User: The target is a DUF2147 domain-containing protein from Alphaproteobacteria.

Target sequence: MQSIAQLPLRATCAALLMLLVHSRPASSQVLDGIWLFADRVAVEVFECSGLVCGRIVWLLRPRTPAGQPDVDRLNPDPTLRQRPLCGLTIIWGLQPDGAGHWSNGRLYDPQDGDTYDVTAERIAPDRISARVYRGVPLFGRTEILIRDPQLSFDGRC

Starting minibinder: MKKISLEEFDKKMIEYYKEFAKENPGLSQEELGSEFLIELFRRFVLGGEMSAENFLEHLRFFFKNYADEANRKLFEKEKPYFYRKLKEQ

The predicted pose of the binder on its target:
Amino acid sequence: MQSIAQLPLRATCAALLMLLVHSRPASSQVLDGIWLFADRVAVEVFECSGLVCGRIVWLLRPRTPAGQPDVDRLNPDPTLRQRPLCGLTIIWGLQPDGAGHWSNGRLYDPQDGDTYDVTAERIAPDRISARVYRGVPLFGRTEILIRDPQLSFDGRC
Amino acid sequence: MKKISLEEFDKKMIEYYKEFAKENPGLSQEELGSEFLIELFRRFVLGGEMSAENFLEHLRFFFKNYADEANRKLFEKEKPYFYRKLKEQ
């Protein structure tokens, strides 16, 4: 049985992964701050009731061509359609689940009026990878959020 | 051949994901995708809940309609693994 020679290699790889997890720095464990999505939207991430939330604090285009504030017009609840996008909490419920990872989050997307599941992983000091999905992460999309301390969000919200 | 509806498959898949994520904190998004796909096969097919044919039929539906391109490629890469495991049964 020559397949036995392959088992020690797999066990070695698993042990190496466990050793790498032990050395991760603690600073990768927070999401708080302002993060830019797609050069169009800045989201302020903050603590809310022991969880993690995010609200819109900057929009590239905060107003319609007619000069009115952009509103949540695609919301499935007609009573919410006039609320401004600026200041809107669109991410909530995220909880830390170890080593730079957050899960159980919800994301409301005003562009289609739908609410999604979201998980987040801090993949670098200045980058979050957010998985936005329905039901399970296999069926979704990945969005990258960027922090650059040299960028200024002038309060267009 | 054992079959479950697409609706029941969807509900169980979500339930299994919640359990899997709790048992595996800190997996990267890439690791979560590939590891969970193998876990689904283990739970549904090796666990005797549905036939492999019904499982692949439902997975193809979800990957076609709801997955991004990266995960569609992941599914194509993992298909040979599922066929090998089926033949081992």

All structures and binding effects here are model predictions, not experimental findings.

In the binder's third helix, F63 rests against target L138 and F139. What does F63L do?

Model: It ranks far lower than the starting design, and the binder has no reliable placement. Leucine is still hydrophobic, but probably cannot reproduce the ring's fit against those loop residues.

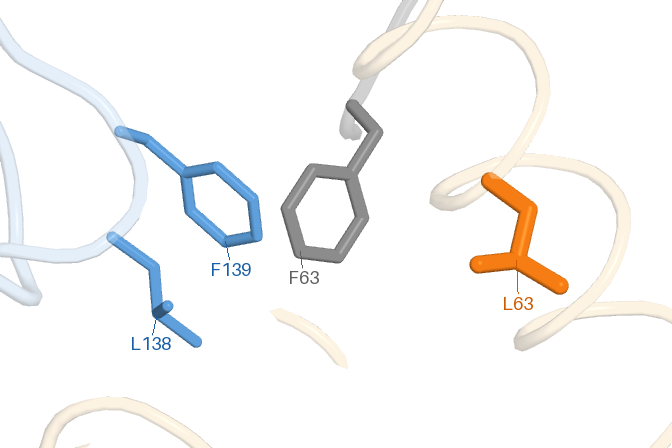
F63L overlaid on the earlier pose beside target L138 and F139, with the old side chain gray, the new one orange and target residues blue. These views use one predicted model apiece and draw its polar contacts as dashes; the description keeps to bonds found in a majority of the models.

User: Binder G33, in the second helix, only grazes target L138. How does G33M fare?

Model: Computed binding drops sharply, leaving the docking uncertain. Glycine has no side chain, so methionine may intrude on space the target loop needs.

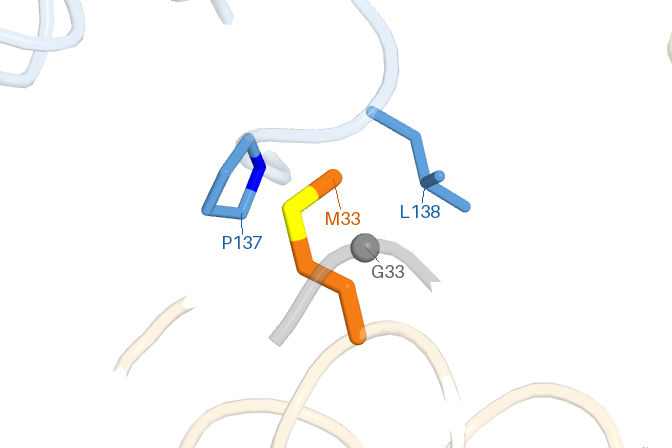
G33M overlaid on the earlier pose, with target P137 and L138.

User: What if F63E puts an acid where the binder's ring meets target L138 and F139?

Model: The variant ranks much lower, and no dependable complex emerges. Glutamate gives up the ring and likely brings an unpaired charge against nonpolar side chains.

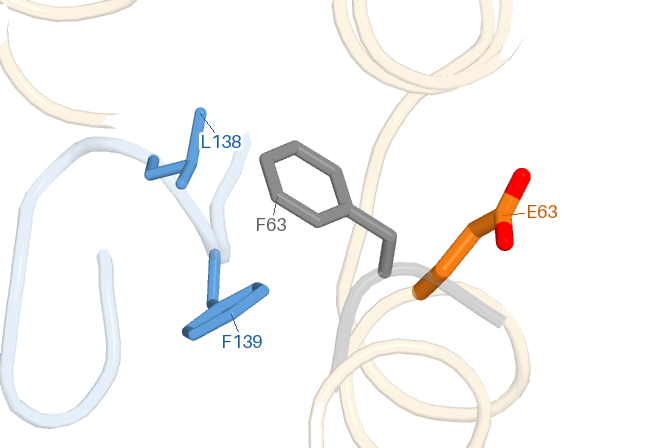
F63E shown with target L138 and F139.

User: Binder L37, in the second helix, lightly brushes target L138. What about L37Y?

Model: Computed binding falls steeply, with no clear binding position. Tyrosine's larger, hydroxyl-tipped ring may not fit where leucine does.

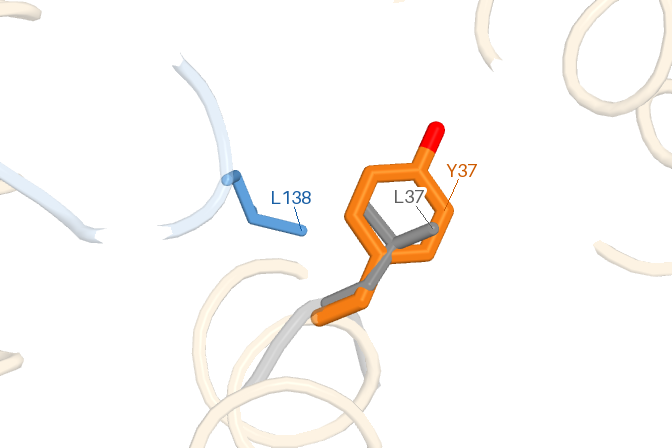
L37Y overlaid on the earlier pose, with target L138.

User: How about G33I, at the binder glycine that skims target L138?

Model: This ranks far below the starting design, and its placement is unresolved. Both branched isoleucine and flexible methionine fare poorly, suggesting little room for bulk here.

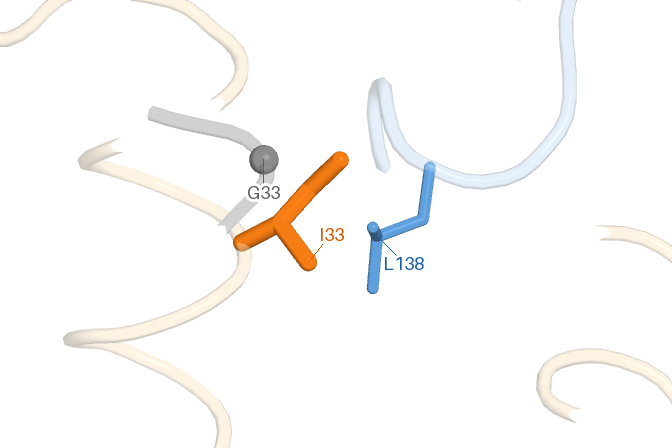
G33I overlaid on the earlier pose, with target L138.

User: Binder F62, in the third helix, lies against target F139. What happens with F62T?

Model: There is a large drop in computed binding, and the binder cannot be placed with confidence. Small, polar threonine presumably cannot replace the contact between aromatic rings.

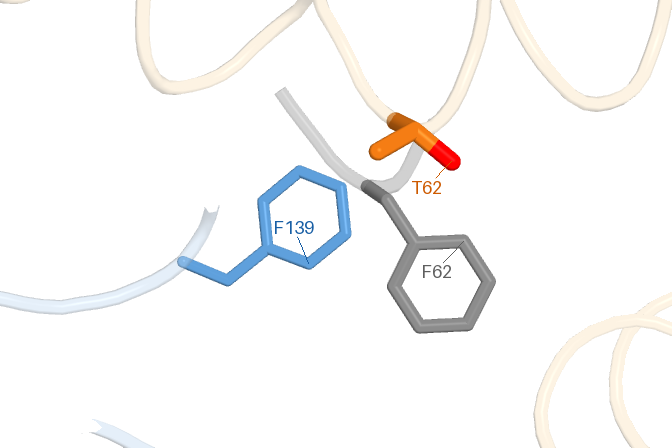
F62T overlaid on the earlier pose, with target F139.

User: In the binder's first helix, M13 touches target V136 and F139. And M13G?

Model: It ranks much lower, without a trustworthy docked structure. Removing the side chain likely leaves a hydrophobic gap, and glycine may also loosen the helix.

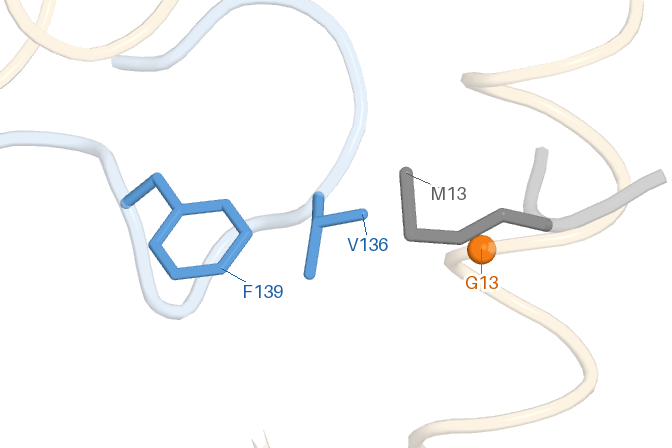
M13G shown with target V136 and F139.

User: Binder D10, also in the first helix, has no consistent contact with the target. What does D10E change?

Model: Computed binding goes up greatly, making this the current lead. E10 lies against target R134 and forms a salt bridge with it, probably because the extra methylene brings the acid within reach. Elsewhere, binder Y66 gains contact with target Y116 and a hydrogen bond to R134, while binder A67 meets target F139.

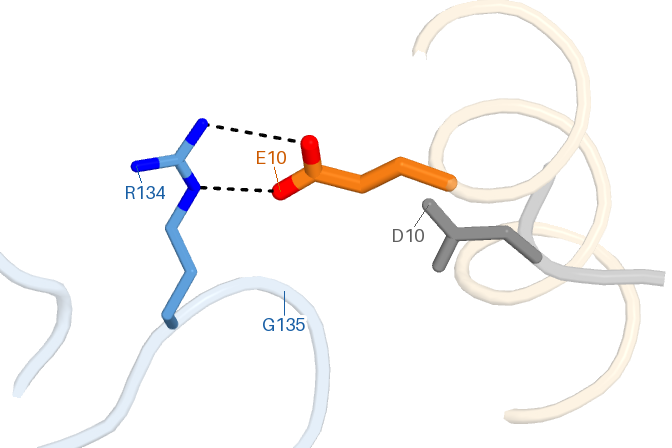
D10E shown with target R134 and G135.

User: With E10 carried forward, consider L59R. Binder L59, in the third helix, makes marginal contact with target F139.

Model: It ranks far below the current lead, and the arrangement of the complex becomes uncertain. A charge is probably costly in this hydrophobic spot, even though leucine's direct contact is slight.

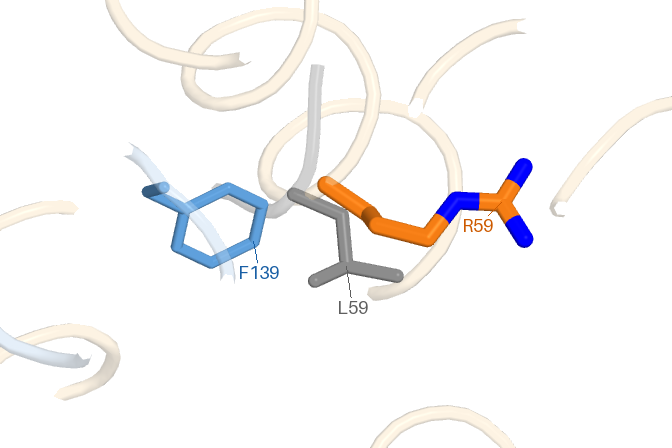
L59R shown with target F139.

User: Binder L74, in the fourth helix, just reaches target L138. How does L74Y compare?

Model: Computed binding goes down a great deal. Y74 has no consistent target contact, and binder A67 loses touch with target F139. The larger ring may disturb the binder's nearby packing.

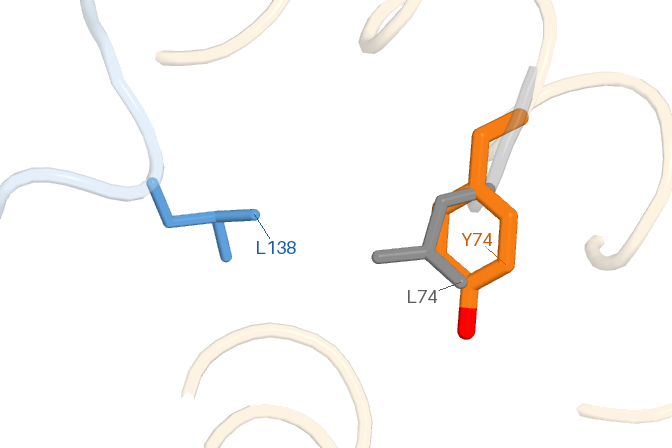
L74Y shown with target L138.

User: Binder N71, in the same helix, touches target L138 and hydrogen-bonds to its backbone. What about N71F?

Model: The current lead stays, as this ranks lower. F71 contacts target R131 and L138, but its ring cannot make the backbone hydrogen bond. That polar link seems worth more than the added packing.

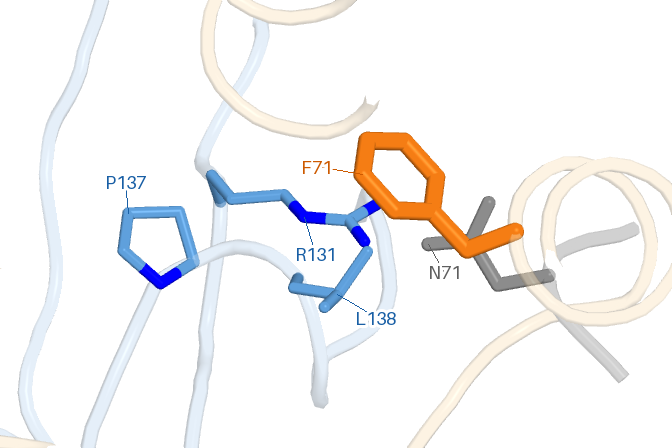
N71F shown with target R131, P137 and L138.

User: Binder D68, in a loop, forms a salt bridge with target R131, shares a backbone-to-backbone hydrogen bond with G140, and touches G140 and R141. What does D68E do?

Model: Computed binding goes down. The binder docks differently, with E68 forming a salt bridge to target R141 in place of the old contacts. The charge is unchanged, so aspartate's shorter reach probably suits the original arrangement better.

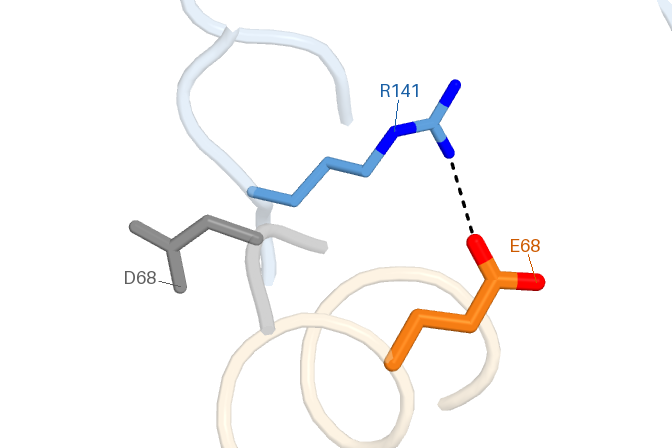
D68E shown with target R141, with the old binder overlaid on the new pose.

User: Back at the binder ring that contacts target L138 and F139, how does F63D fare?

Model: It ranks far lower, and no convincing placement is found. Like glutamate, aspartate likely puts charge where a fitted nonpolar ring is needed.

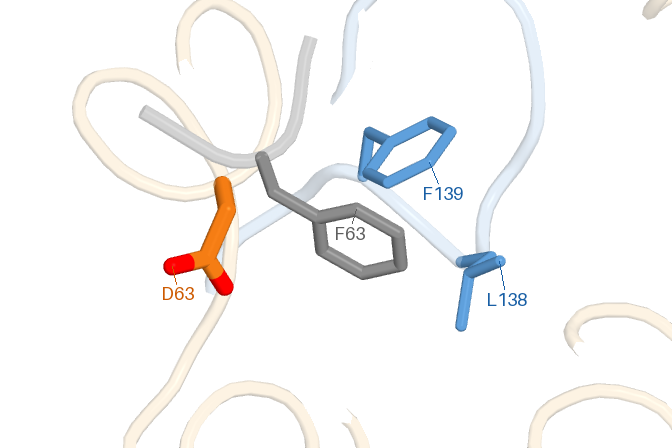
F63D shown with target L138 and F139.

User: In the current lead, binder F62 touches target R134 as well as F139. What happens with F62I?

Model: Computed binding declines steeply, and the docking is in doubt. Isoleucine is more hydrophobic than threonine yet also fares badly, pointing to a need for the ring's size and flat shape.

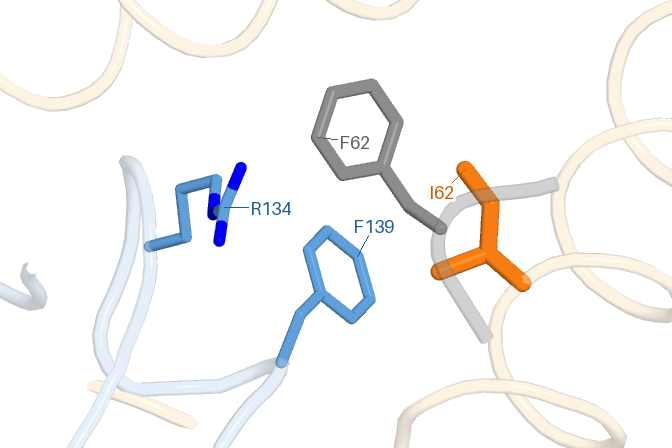
F62I shown with target R134 and F139.

User: F63Y adds a hydroxyl to the binder ring beside target L138 and F139. How does it rank?

Model: Much lower than the current lead. Y63 still touches both residues, so the contacts do not explain the drop. The hydroxyl may be crowded or buried without a partner; together, the variants here suggest a specific preference for phenylalanine.

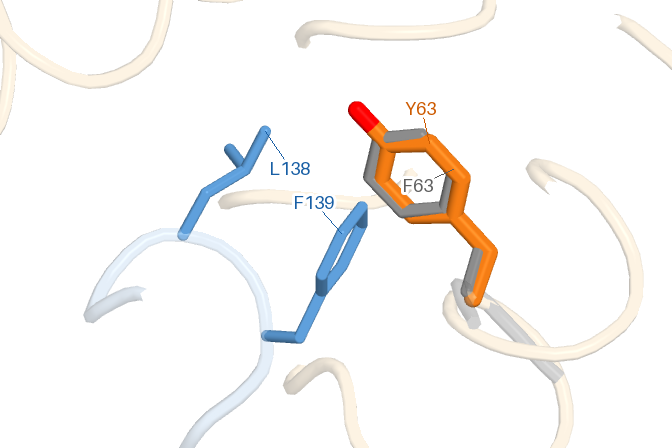
F63Y shown with target L138 and F139.

User: What about L59D, at the binder leucine that grazes target F139?

Model: Computed binding falls sharply. D59 still brushes F139, so contact changes offer no explanation. With both charges faring badly, this position probably needs a nonpolar side chain, perhaps to support the binder's own core.

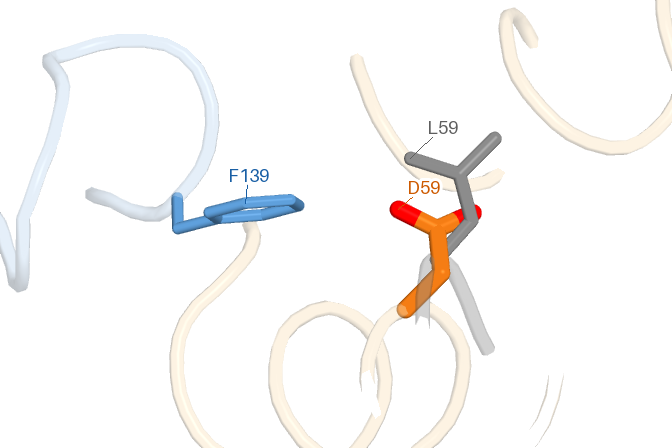
L59D shown with target F139.

User: How does N71S do, replacing the binder asparagine that touches target L138 and hydrogen-bonds to its backbone?

Model: It ranks higher and becomes the current lead. S71 keeps both interactions with L138 and adds a hydrogen bond to target R131. A compact hydroxyl apparently serves both partners, which phenylalanine cannot do.

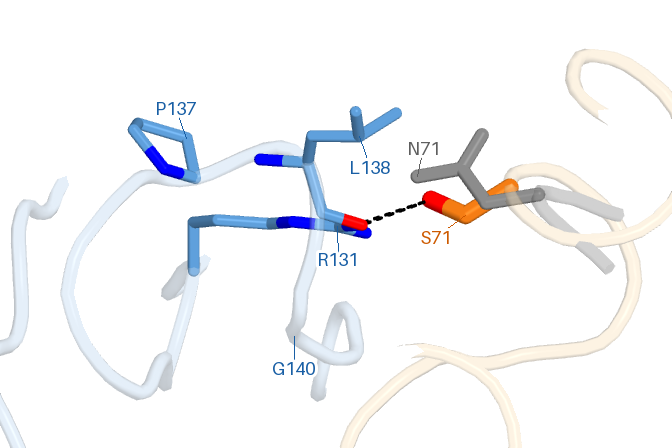
N71S shown with target R131, P137, L138 and G140.

User: Which design is best overall, and what does this target want from a binder?

Model: D10E/N71S ranks highest, far above the starting design, and its interface is predicted with confidence.

Its sequence is: MKKISLEEFEKKMIEYYKEFAKENPGLSQEELGSEFLIELFRRFVLGGEMSAENFLEHLRFFFKNYADEASRKLFEKEKPYFYRKLKEQ

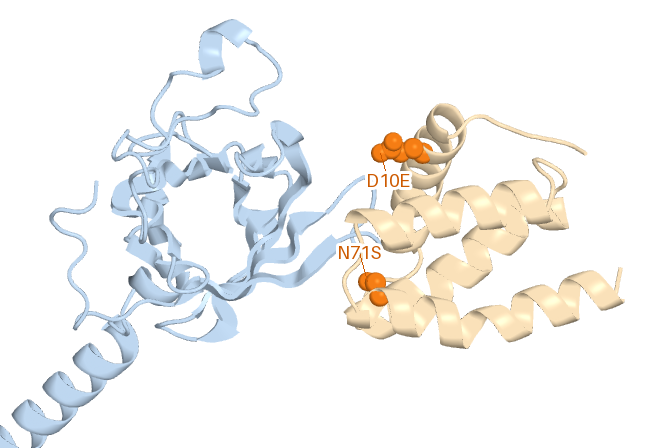
The whole final complex, with the target pale blue, the binder pale orange and the D10E/N71S side chains as orange spheres.

The predictions favor a close hydrophobic fit around the target loop from G135 to F139. On the binder, that means phenylalanine at 62 and 63, methionine at 13, leucine at 37, 59 and 74, and glycine at 33. Binder I14, Y17, F36 and A67 also line this loop, though no variant tests them.

Around that patch, they favor polar side chains of the right length: binder E10 for target R134, and binder D68 and S71 for target R131, with S71 also bonding to the backbone of L138. Binder Y66, likewise untested, hydrogen-bonds to target R134 and joins D68 in backbone bonding to target G140.

In the binder, the predictions argue against charge at 59 or 63, losing the ring at 62 or 63, a hydroxyl on the ring at 63, and removing the side chain at 13. They also disfavor a longer acid at 68 and added bulk at 33, 37, 71 or 74, even where the existing residue hardly meets the target.